# Reading the interface between a minibinder and a NifU family protein

The surface this binder covers is formed by two helices and a neighbouring loop of a NifU family protein from Ignavibacteriota. Nonpolar side chains fill its middle, and charged ones line its rim.

The target, possibly one domain of the full protein: MLPIHTTIISDEQLFDEVRQTIETEVREYIERDGGKITLKAVENGVVIVELSGACTHCSASDVTLKAGVERILRKKIPSVKSVKLNTA

The starting binder, 79 residues long: SFNYYMRKYAPGMGFMAYVIMHEAEDVIKEAEEKGTPETIKKVKEAIDEAIKDNDDLLSEKDKELLRKMRDEVLEDLQN

Predicted structure:
């Protein structure tokens, strides 16, 4: 069993801020393109999401969407350092 | 105000154009507050640079909407 510590209290608060920002600023635009975004975790300022979607005018998908989500989250929430895609 | 531009232009945009609008928010608000030639010039430069740097991620409709938004913002700031 790996020792998984609870995040520090600021990570829990950051999770809630990120969740609210995704719901109010991001989800609508991702879903309009047929995509989906799911917040998985926030650890040490790193936001972990699952993304899927179609880009009607380009071939890039998850990496492009992640970059855009990262730009919005970092702008709205200074404590966010980066966004990573949830990988296996 | 920036909320006006967001309500007017964002509904027609794809996600990356919407991201660019959010990136322009602070520079537009600074220009609205200060009204100096330097801050107004920064608005044009920020939007033009974002369109150029993200050309492959933006549809022609997205670019047209961003340019129309840019032009309206600049016109309003030059009163």

All structures and binding effects here are inferred by computation, not observed in experiments. Each trial mutates the current lead, the best binder so far, which stays in place unless a replacement is stated.

## The loop edge and the nonpolar centre

Trial 1 makes L58W in a binder loop, where leucine only grazes the target's H57. The modelled interaction gets weaker. No reliable bound structure emerges, and tryptophan may simply be too bulky here.

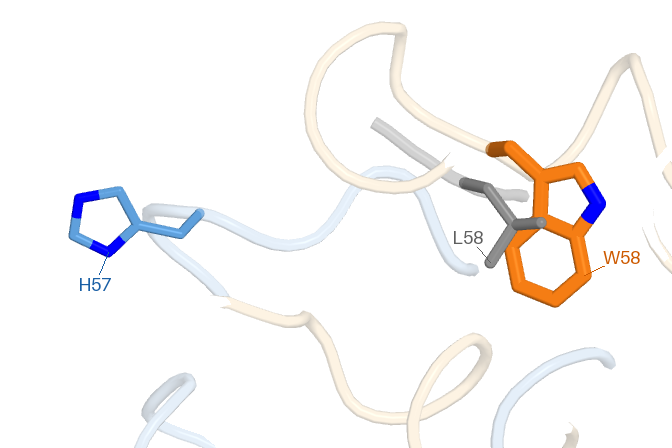
L58W beside the target's H57, with the old side chain gray, the new one orange and target residues blue. These views use one predicted model apiece and draw its polar contacts as dashes; the description keeps to bonds found in a majority of the models.

Trial 2 tests F15Y in binder helix 2. The phenylalanine nestles among the target's Y29, I30, L65, G68, V69 and I72. The mutation is predicted to be deleterious, and the binder's placement becomes uncertain. Burying a hydroxyl in such a greasy pocket probably costs more than it returns.

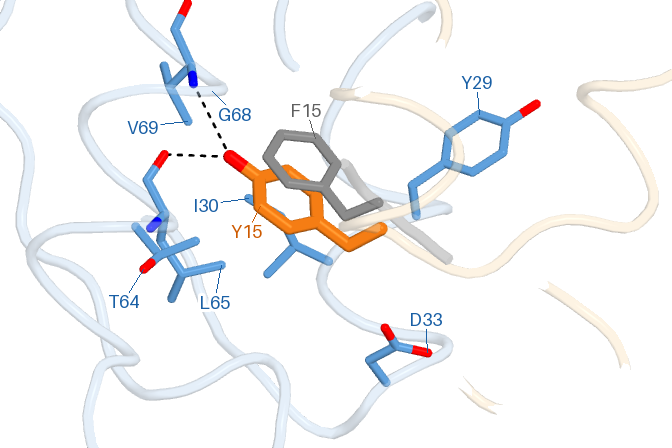
F15Y among the target's Y29, I30, L65, G68 and V69.

Trial 3 introduces N54W in helix 3, where asparagine has no lasting contact with the target. The predicted effect is neutral. Tryptophan just brushes the target's R71, apparently too lightly to matter.

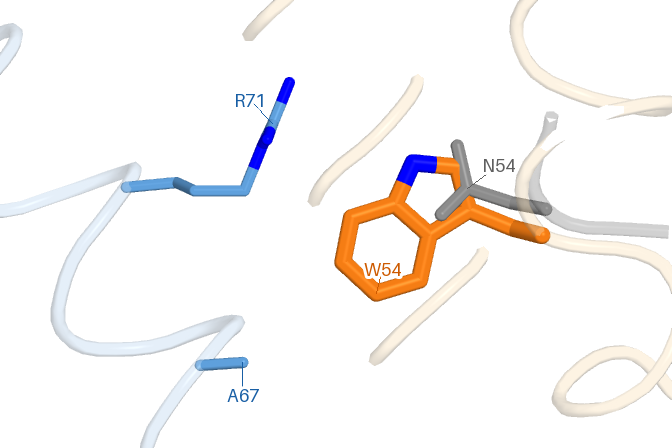
N54W near the target's A67 and R71.

## Helix 2 and the flanking positions

Trial 4 combines H22D in helix 2 with D62Q in helix 4. H22 rests on the target's I72 and K75, while D62 skims its H57. Together they weaken the modelled interaction, leaving no dependable pose. Aspartate may cover I72 poorly, but neither mutation is tested alone.

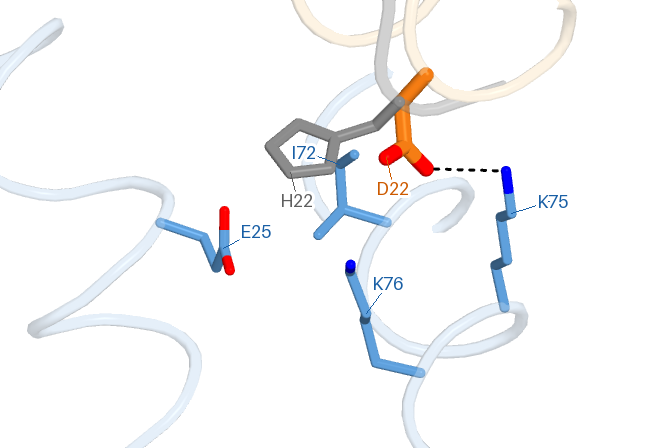
H22D with the target's E25, I72, K75 and K76.

In trial 5, E23P replaces a helix 2 glutamate lying against the target's R71. The prediction is deleterious, with no convincing complex. Proline lacks the backbone NH that a helix needs, so it likely distorts this one.

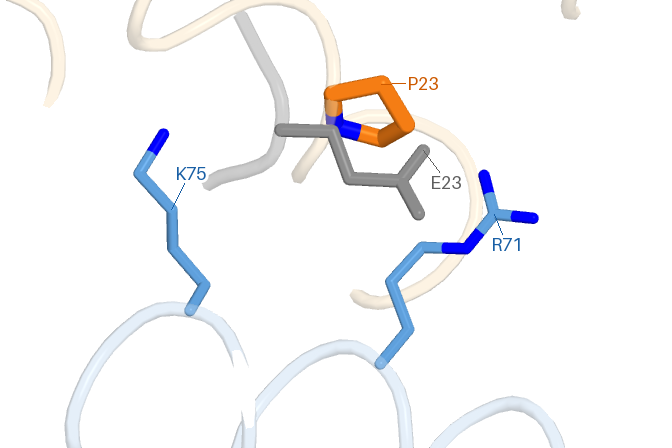
E23P beside the target's R71 and K75.

Trial 6 makes D62N alone, at the aspartate that skims the target's H57. Predicted binding is essentially unchanged. Asparagine holds no steady contact, suggesting that the charge contributes little in this lead.

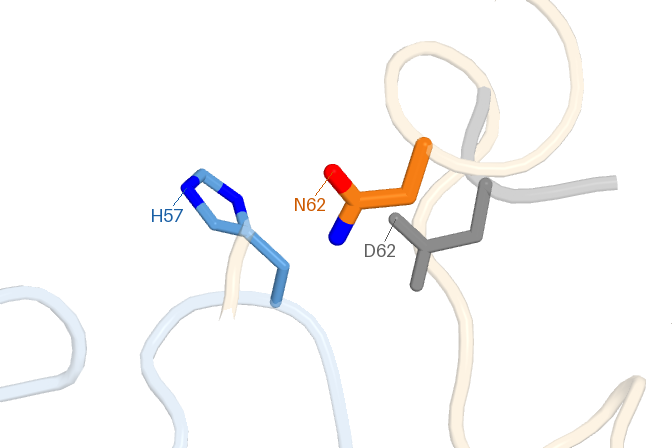
D62N near the target's H57.

Trial 7 brings in M16E, where a helix 2 methionine leans on the target's T64. The modelled interaction gets much weaker, and the binder cannot be placed with confidence. A carboxylate beside the nonpolar centre would probably lose water without finding a compensating partner.

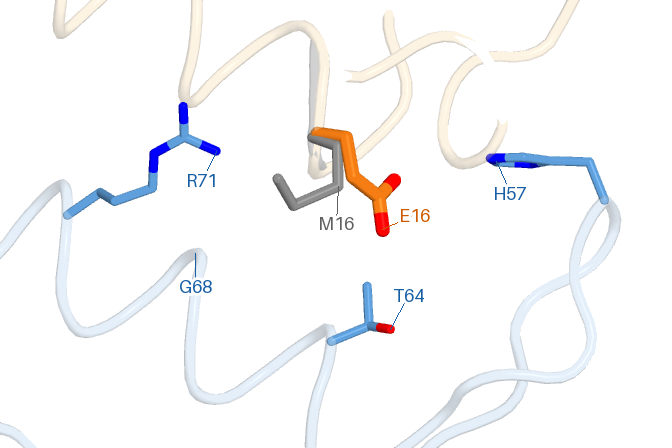
M16E, overlaid on the earlier design's pose, with the target's H57, T64, G68 and R71.

## The charged rim

Trial 8, E23D, shortens the glutamate lying against the target's R71 by one carbon. This is predicted to be beneficial, and the variant becomes the current lead. Aspartate forms a salt bridge with R71, plausibly because the shorter side chain positions the same charge better.

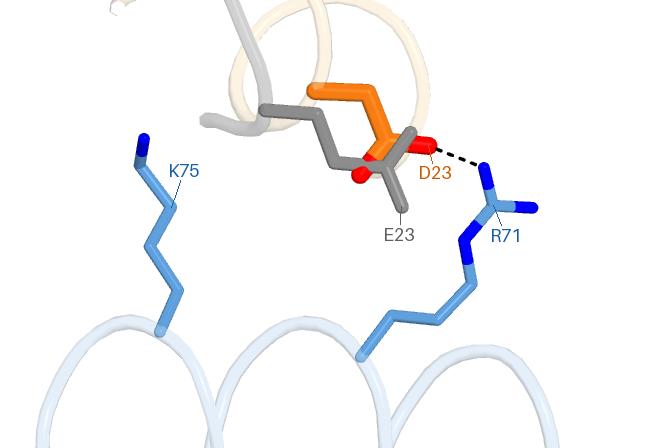
E23D with the target's R71 and K75.

Trial 9 reverses a charge with E25R. The binder's E25, in helix 2, touches the target's K75 and forms a salt bridge with it. The modelled interaction weakens. Arginine pairs with the target's own E25 but also approaches the target's positive K76. The binder shifts, its F15 leaving the target's I72 and its Y18 losing contacts with the target's E25. Repulsion and displacement seem to outweigh the new pair.

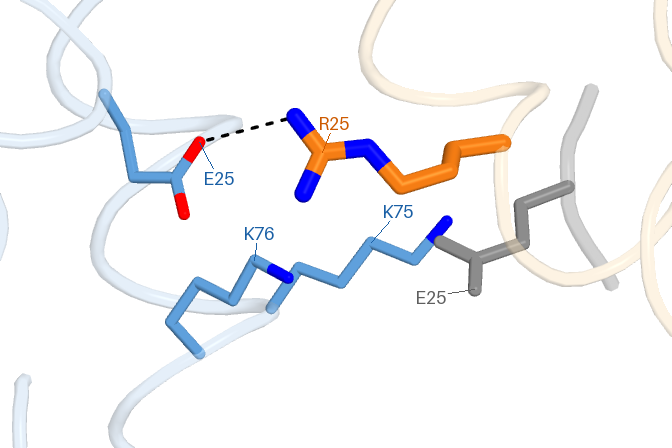
E25R with the target's E25, K75 and K76.

Trial 10 tries A10S in helix 1, where alanine lightly touches the target's Y29 and R32. It is predicted to be neutral. Serine packs against Y29 and hydrogen bonds to it, and the binder's D56 gains hydrogen bonds to the target's S59. The binder's D26, however, loses its salt bridge to the target's K75, so the changes may cancel.

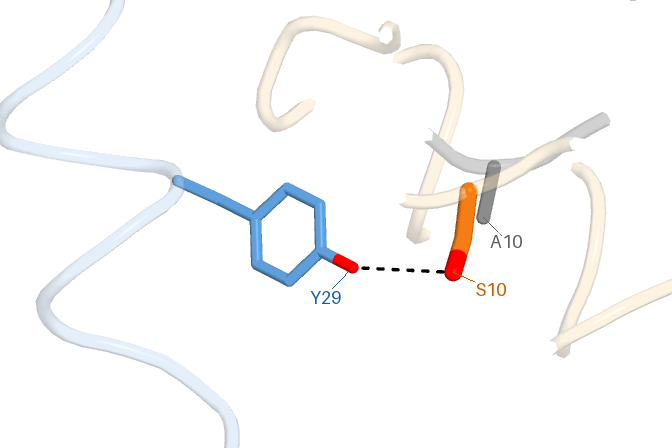
A10S beside the target's Y29.

Trial 11, E25I, again removes the binder glutamate paired with the target's K75. The modelled interaction holds about level. Isoleucine makes no lasting contact, but the binder's D23 picks up a salt bridge to K75. This suggests that the original pair is replaceable, and that its loss alone does not explain trial 9.

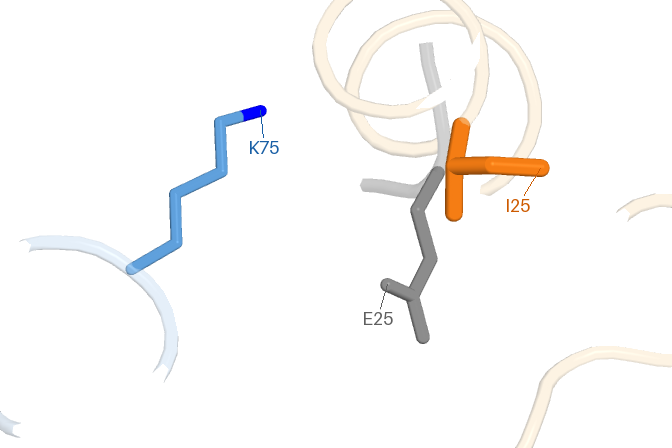
E25I near the target's K75.

Trial 12 makes H22Q. In the current lead, this histidine rests on the target's I72 and hydrogen bonds to K75 through a backbone atom. The modelled interaction gets stronger, so Q22 is carried forward. Glutamine packs against both residues, while the binder's D26 loses its bridge to K75. A flexible, uncharged side chain may fit better here, though the contacts do not clearly explain the gain.

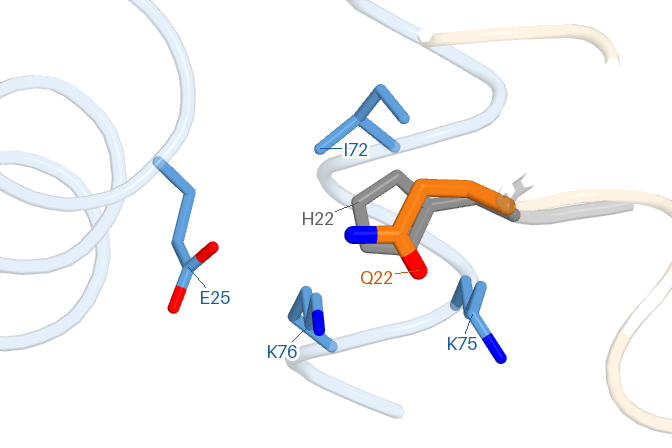
H22Q with the target's E25, I72, K75 and K76.

## The aromatic core

Trial 13 pairs F15L with L57N in helix 3. F15 contacts the target's Y29, I30, G68 and V69, with a backbone hydrogen bond to D33, and the binder's L57 lies on the target's A60 and T64. The pair is predicted to be deleterious. N57 keeps both neighbours, but L15 reaches only Y29, I30 and L65, and the binder's Y18 loosens its hold on the target's E25. Poorer filling of the pocket is a plausible cause.

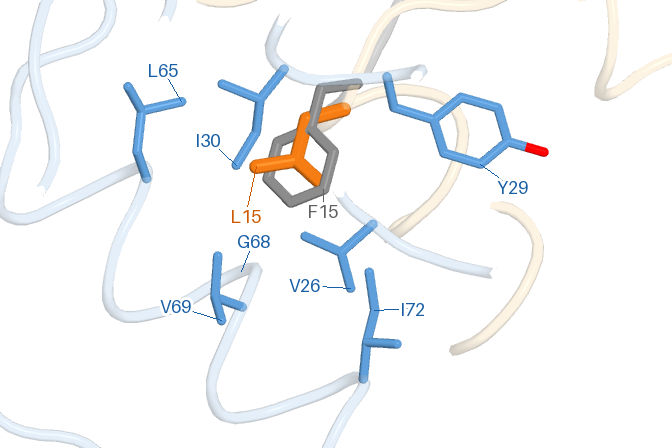
F15L among the target's V26, Y29, I30, L65, G68, V69 and I72.

Trial 14 makes M16L and Y18L, both in helix 2. M16 leans on the target's T64, while Y18 packs against the target's E25, Y29 and I72 and hydrogen bonds to that glutamate's side chain and backbone. The modelled interaction becomes far weaker. The binder shifts, leaving L16 on the target's A67 and L18 on Y29 alone. Losing tyrosine's ring and hydroxyl could explain much of this, but the two effects cannot be separated.

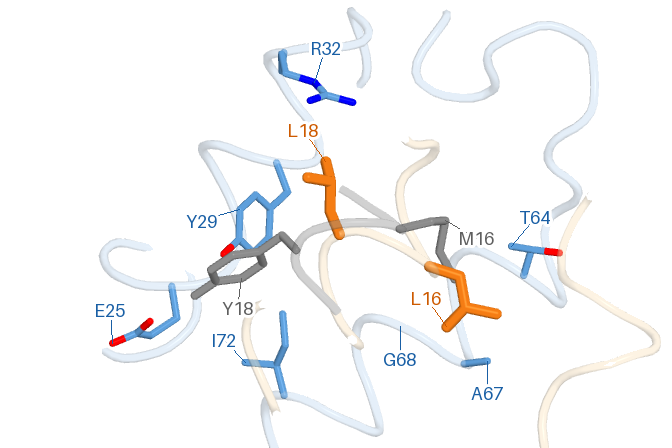
Y18L and M16L with the target's E25, Y29, R32, T64, A67, G68 and I72.

Trial 15 isolates F15L, at the ring contacting the target's Y29, I30, G68 and V69. It is predicted to be strongly deleterious, and no trustworthy pose results. With tyrosine also disfavoured, the pocket appears to need both phenylalanine's size and its nonpolar character. The contacts do not show why the loss was milder alongside L57N.

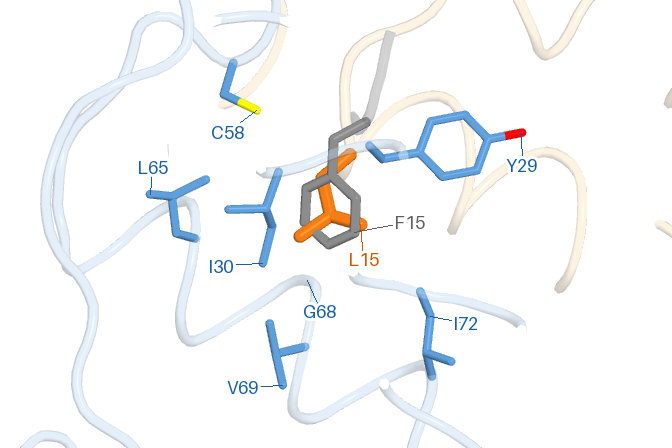
F15L with the target's Y29, I30, C58, L65, G68, V69 and I72.

## Around the target's Y29, R32 and H57

Trial 16 joins M13I, in the loop before helix 2, with K61Y in helix 4. M13 makes a backbone hydrogen bond to the target's R32, and K61 has no steady target contact. The modelled interaction strengthens, and both mutations enter the current lead. I13 keeps the bond and adds packing on the target's Y29, although the binder's P11 loses its bond to R32. Y61 makes no steady contact either. The added packing is a tempting explanation, but neither mutation can claim sole credit.

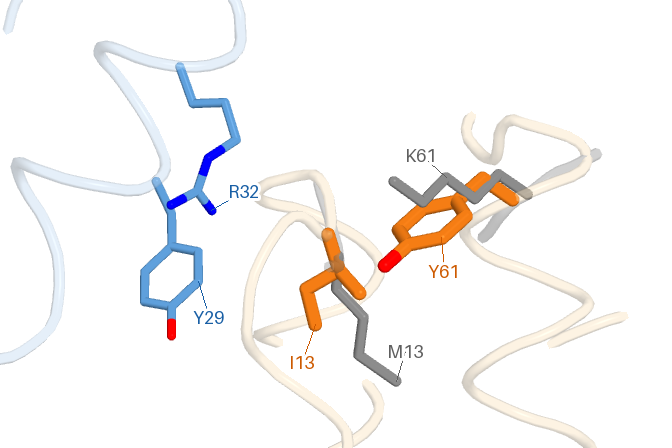
M13I and K61Y with the target's Y29 and R32.

Trial 17 tests I13V with Y18K. I13 touches the target's Y29 and bonds to R32, while Y18 spans the target's E25, Y29 and I72. The combination is predicted to be deleterious. V13 stays on Y29 but loses the R32 bond. K18 forms a salt bridge with the target's E25 and still reaches Y29 and I72, while the binder's Q22 slips off I72. The new charge pair may not repay the reduced packing, though either mutation could be responsible.

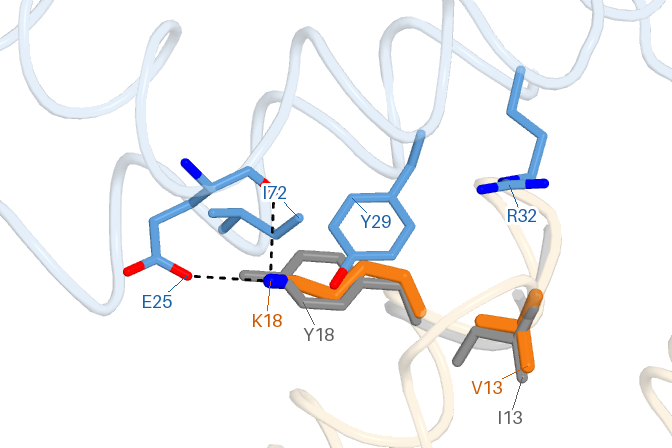
Y18K and I13V with the target's E25, Y29, R32 and I72.

Trial 18 makes S59Q, at a binder loop serine with no steady target contact in the current lead. The mutation is predicted to be beneficial and is kept. Glutamine packs against the target's H57, and that extra reach probably helps, even though the binder's I13 loses its bond to R32.

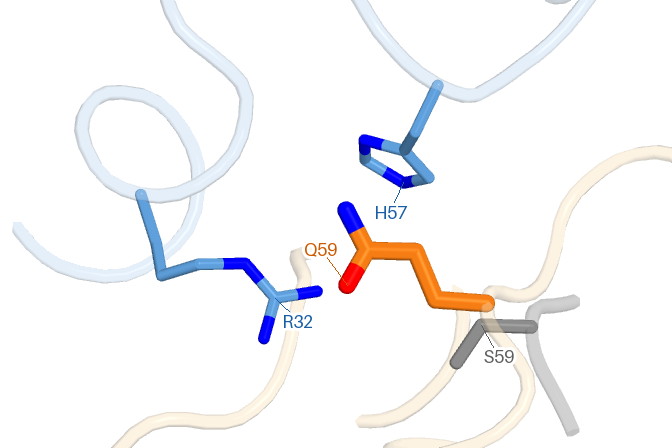
S59Q with the target's R32 and H57.

Trial 19, A10W, replaces the helix 1 alanine that now sits against the target's Y29. The modelled interaction gets much weaker. Tryptophan contacts the target's E28, Y29 and R32, but the binder moves, pulling its I13 side chain off Y29 and its F15 off the target's V26 and I30. Since serine was tolerated here, the likely problem is bulk that displaces the core.

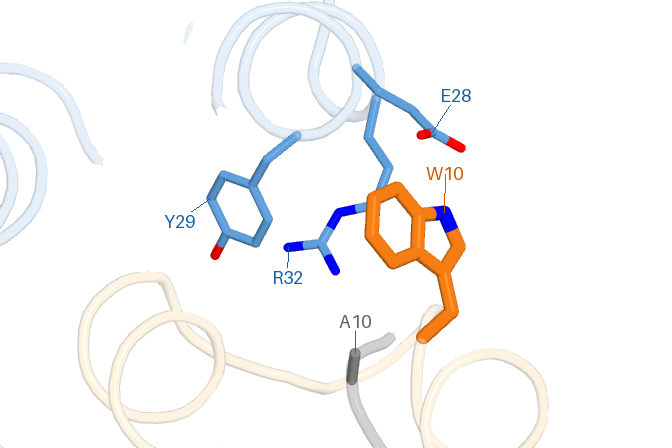
A10W with the target's E28, Y29 and R32, the old binder overlaid on the new pose.

## The whole interface

The best design overall comes from trial 18 and carries M13I, H22Q, E23D, S59Q and K61Y. Its modelled interaction is far stronger than the starting binder's, and its interface is predicted with confidence.

Its sequence: SFNYYMRKYAPGIGFMAYVIMQDAEDVIKEAEEKGTPETIKKVKEAIDEAIKDNDDLLQEYDKELLRKMRDEVLEDLQN

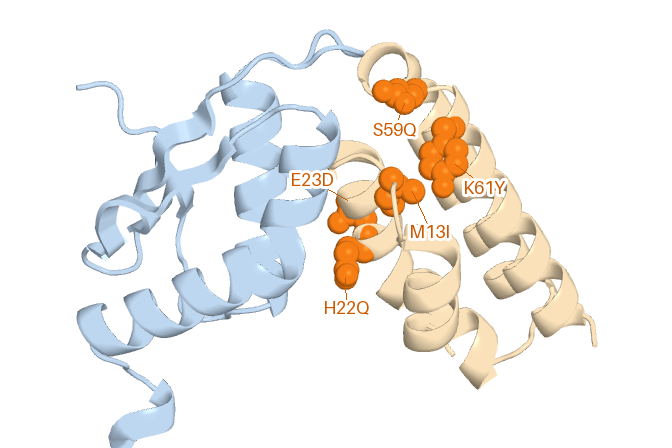
The final complex, with the target pale blue, the binder pale orange and side chains that differ from the start as orange spheres.

The predictions favour an interface centred on the binder's F15, seated among the target's V26, Y29, I30, G68, V69 and I72. Beside it, Y18 supplies a ring for the target's Y29 and I72 and hydrogen bonds for the target's E25. Methionine at 16 and isoleucine at 13 belong to the favoured design, although the evidence for Y18 and I13 comes from paired mutations.

At the rim, the predictions favour glutamine at binder position 22 against the target's I72 and K75, aspartate at 23 for its R71, and glutamine at 59 for its H57. Position 10 suits a small residue. They disfavour tyrosine or leucine at 15, a negative charge at 16, proline at 23, arginine at 25, and tryptophan at 10 or 58. Added contacts appear useful only when the aromatic core stays seated.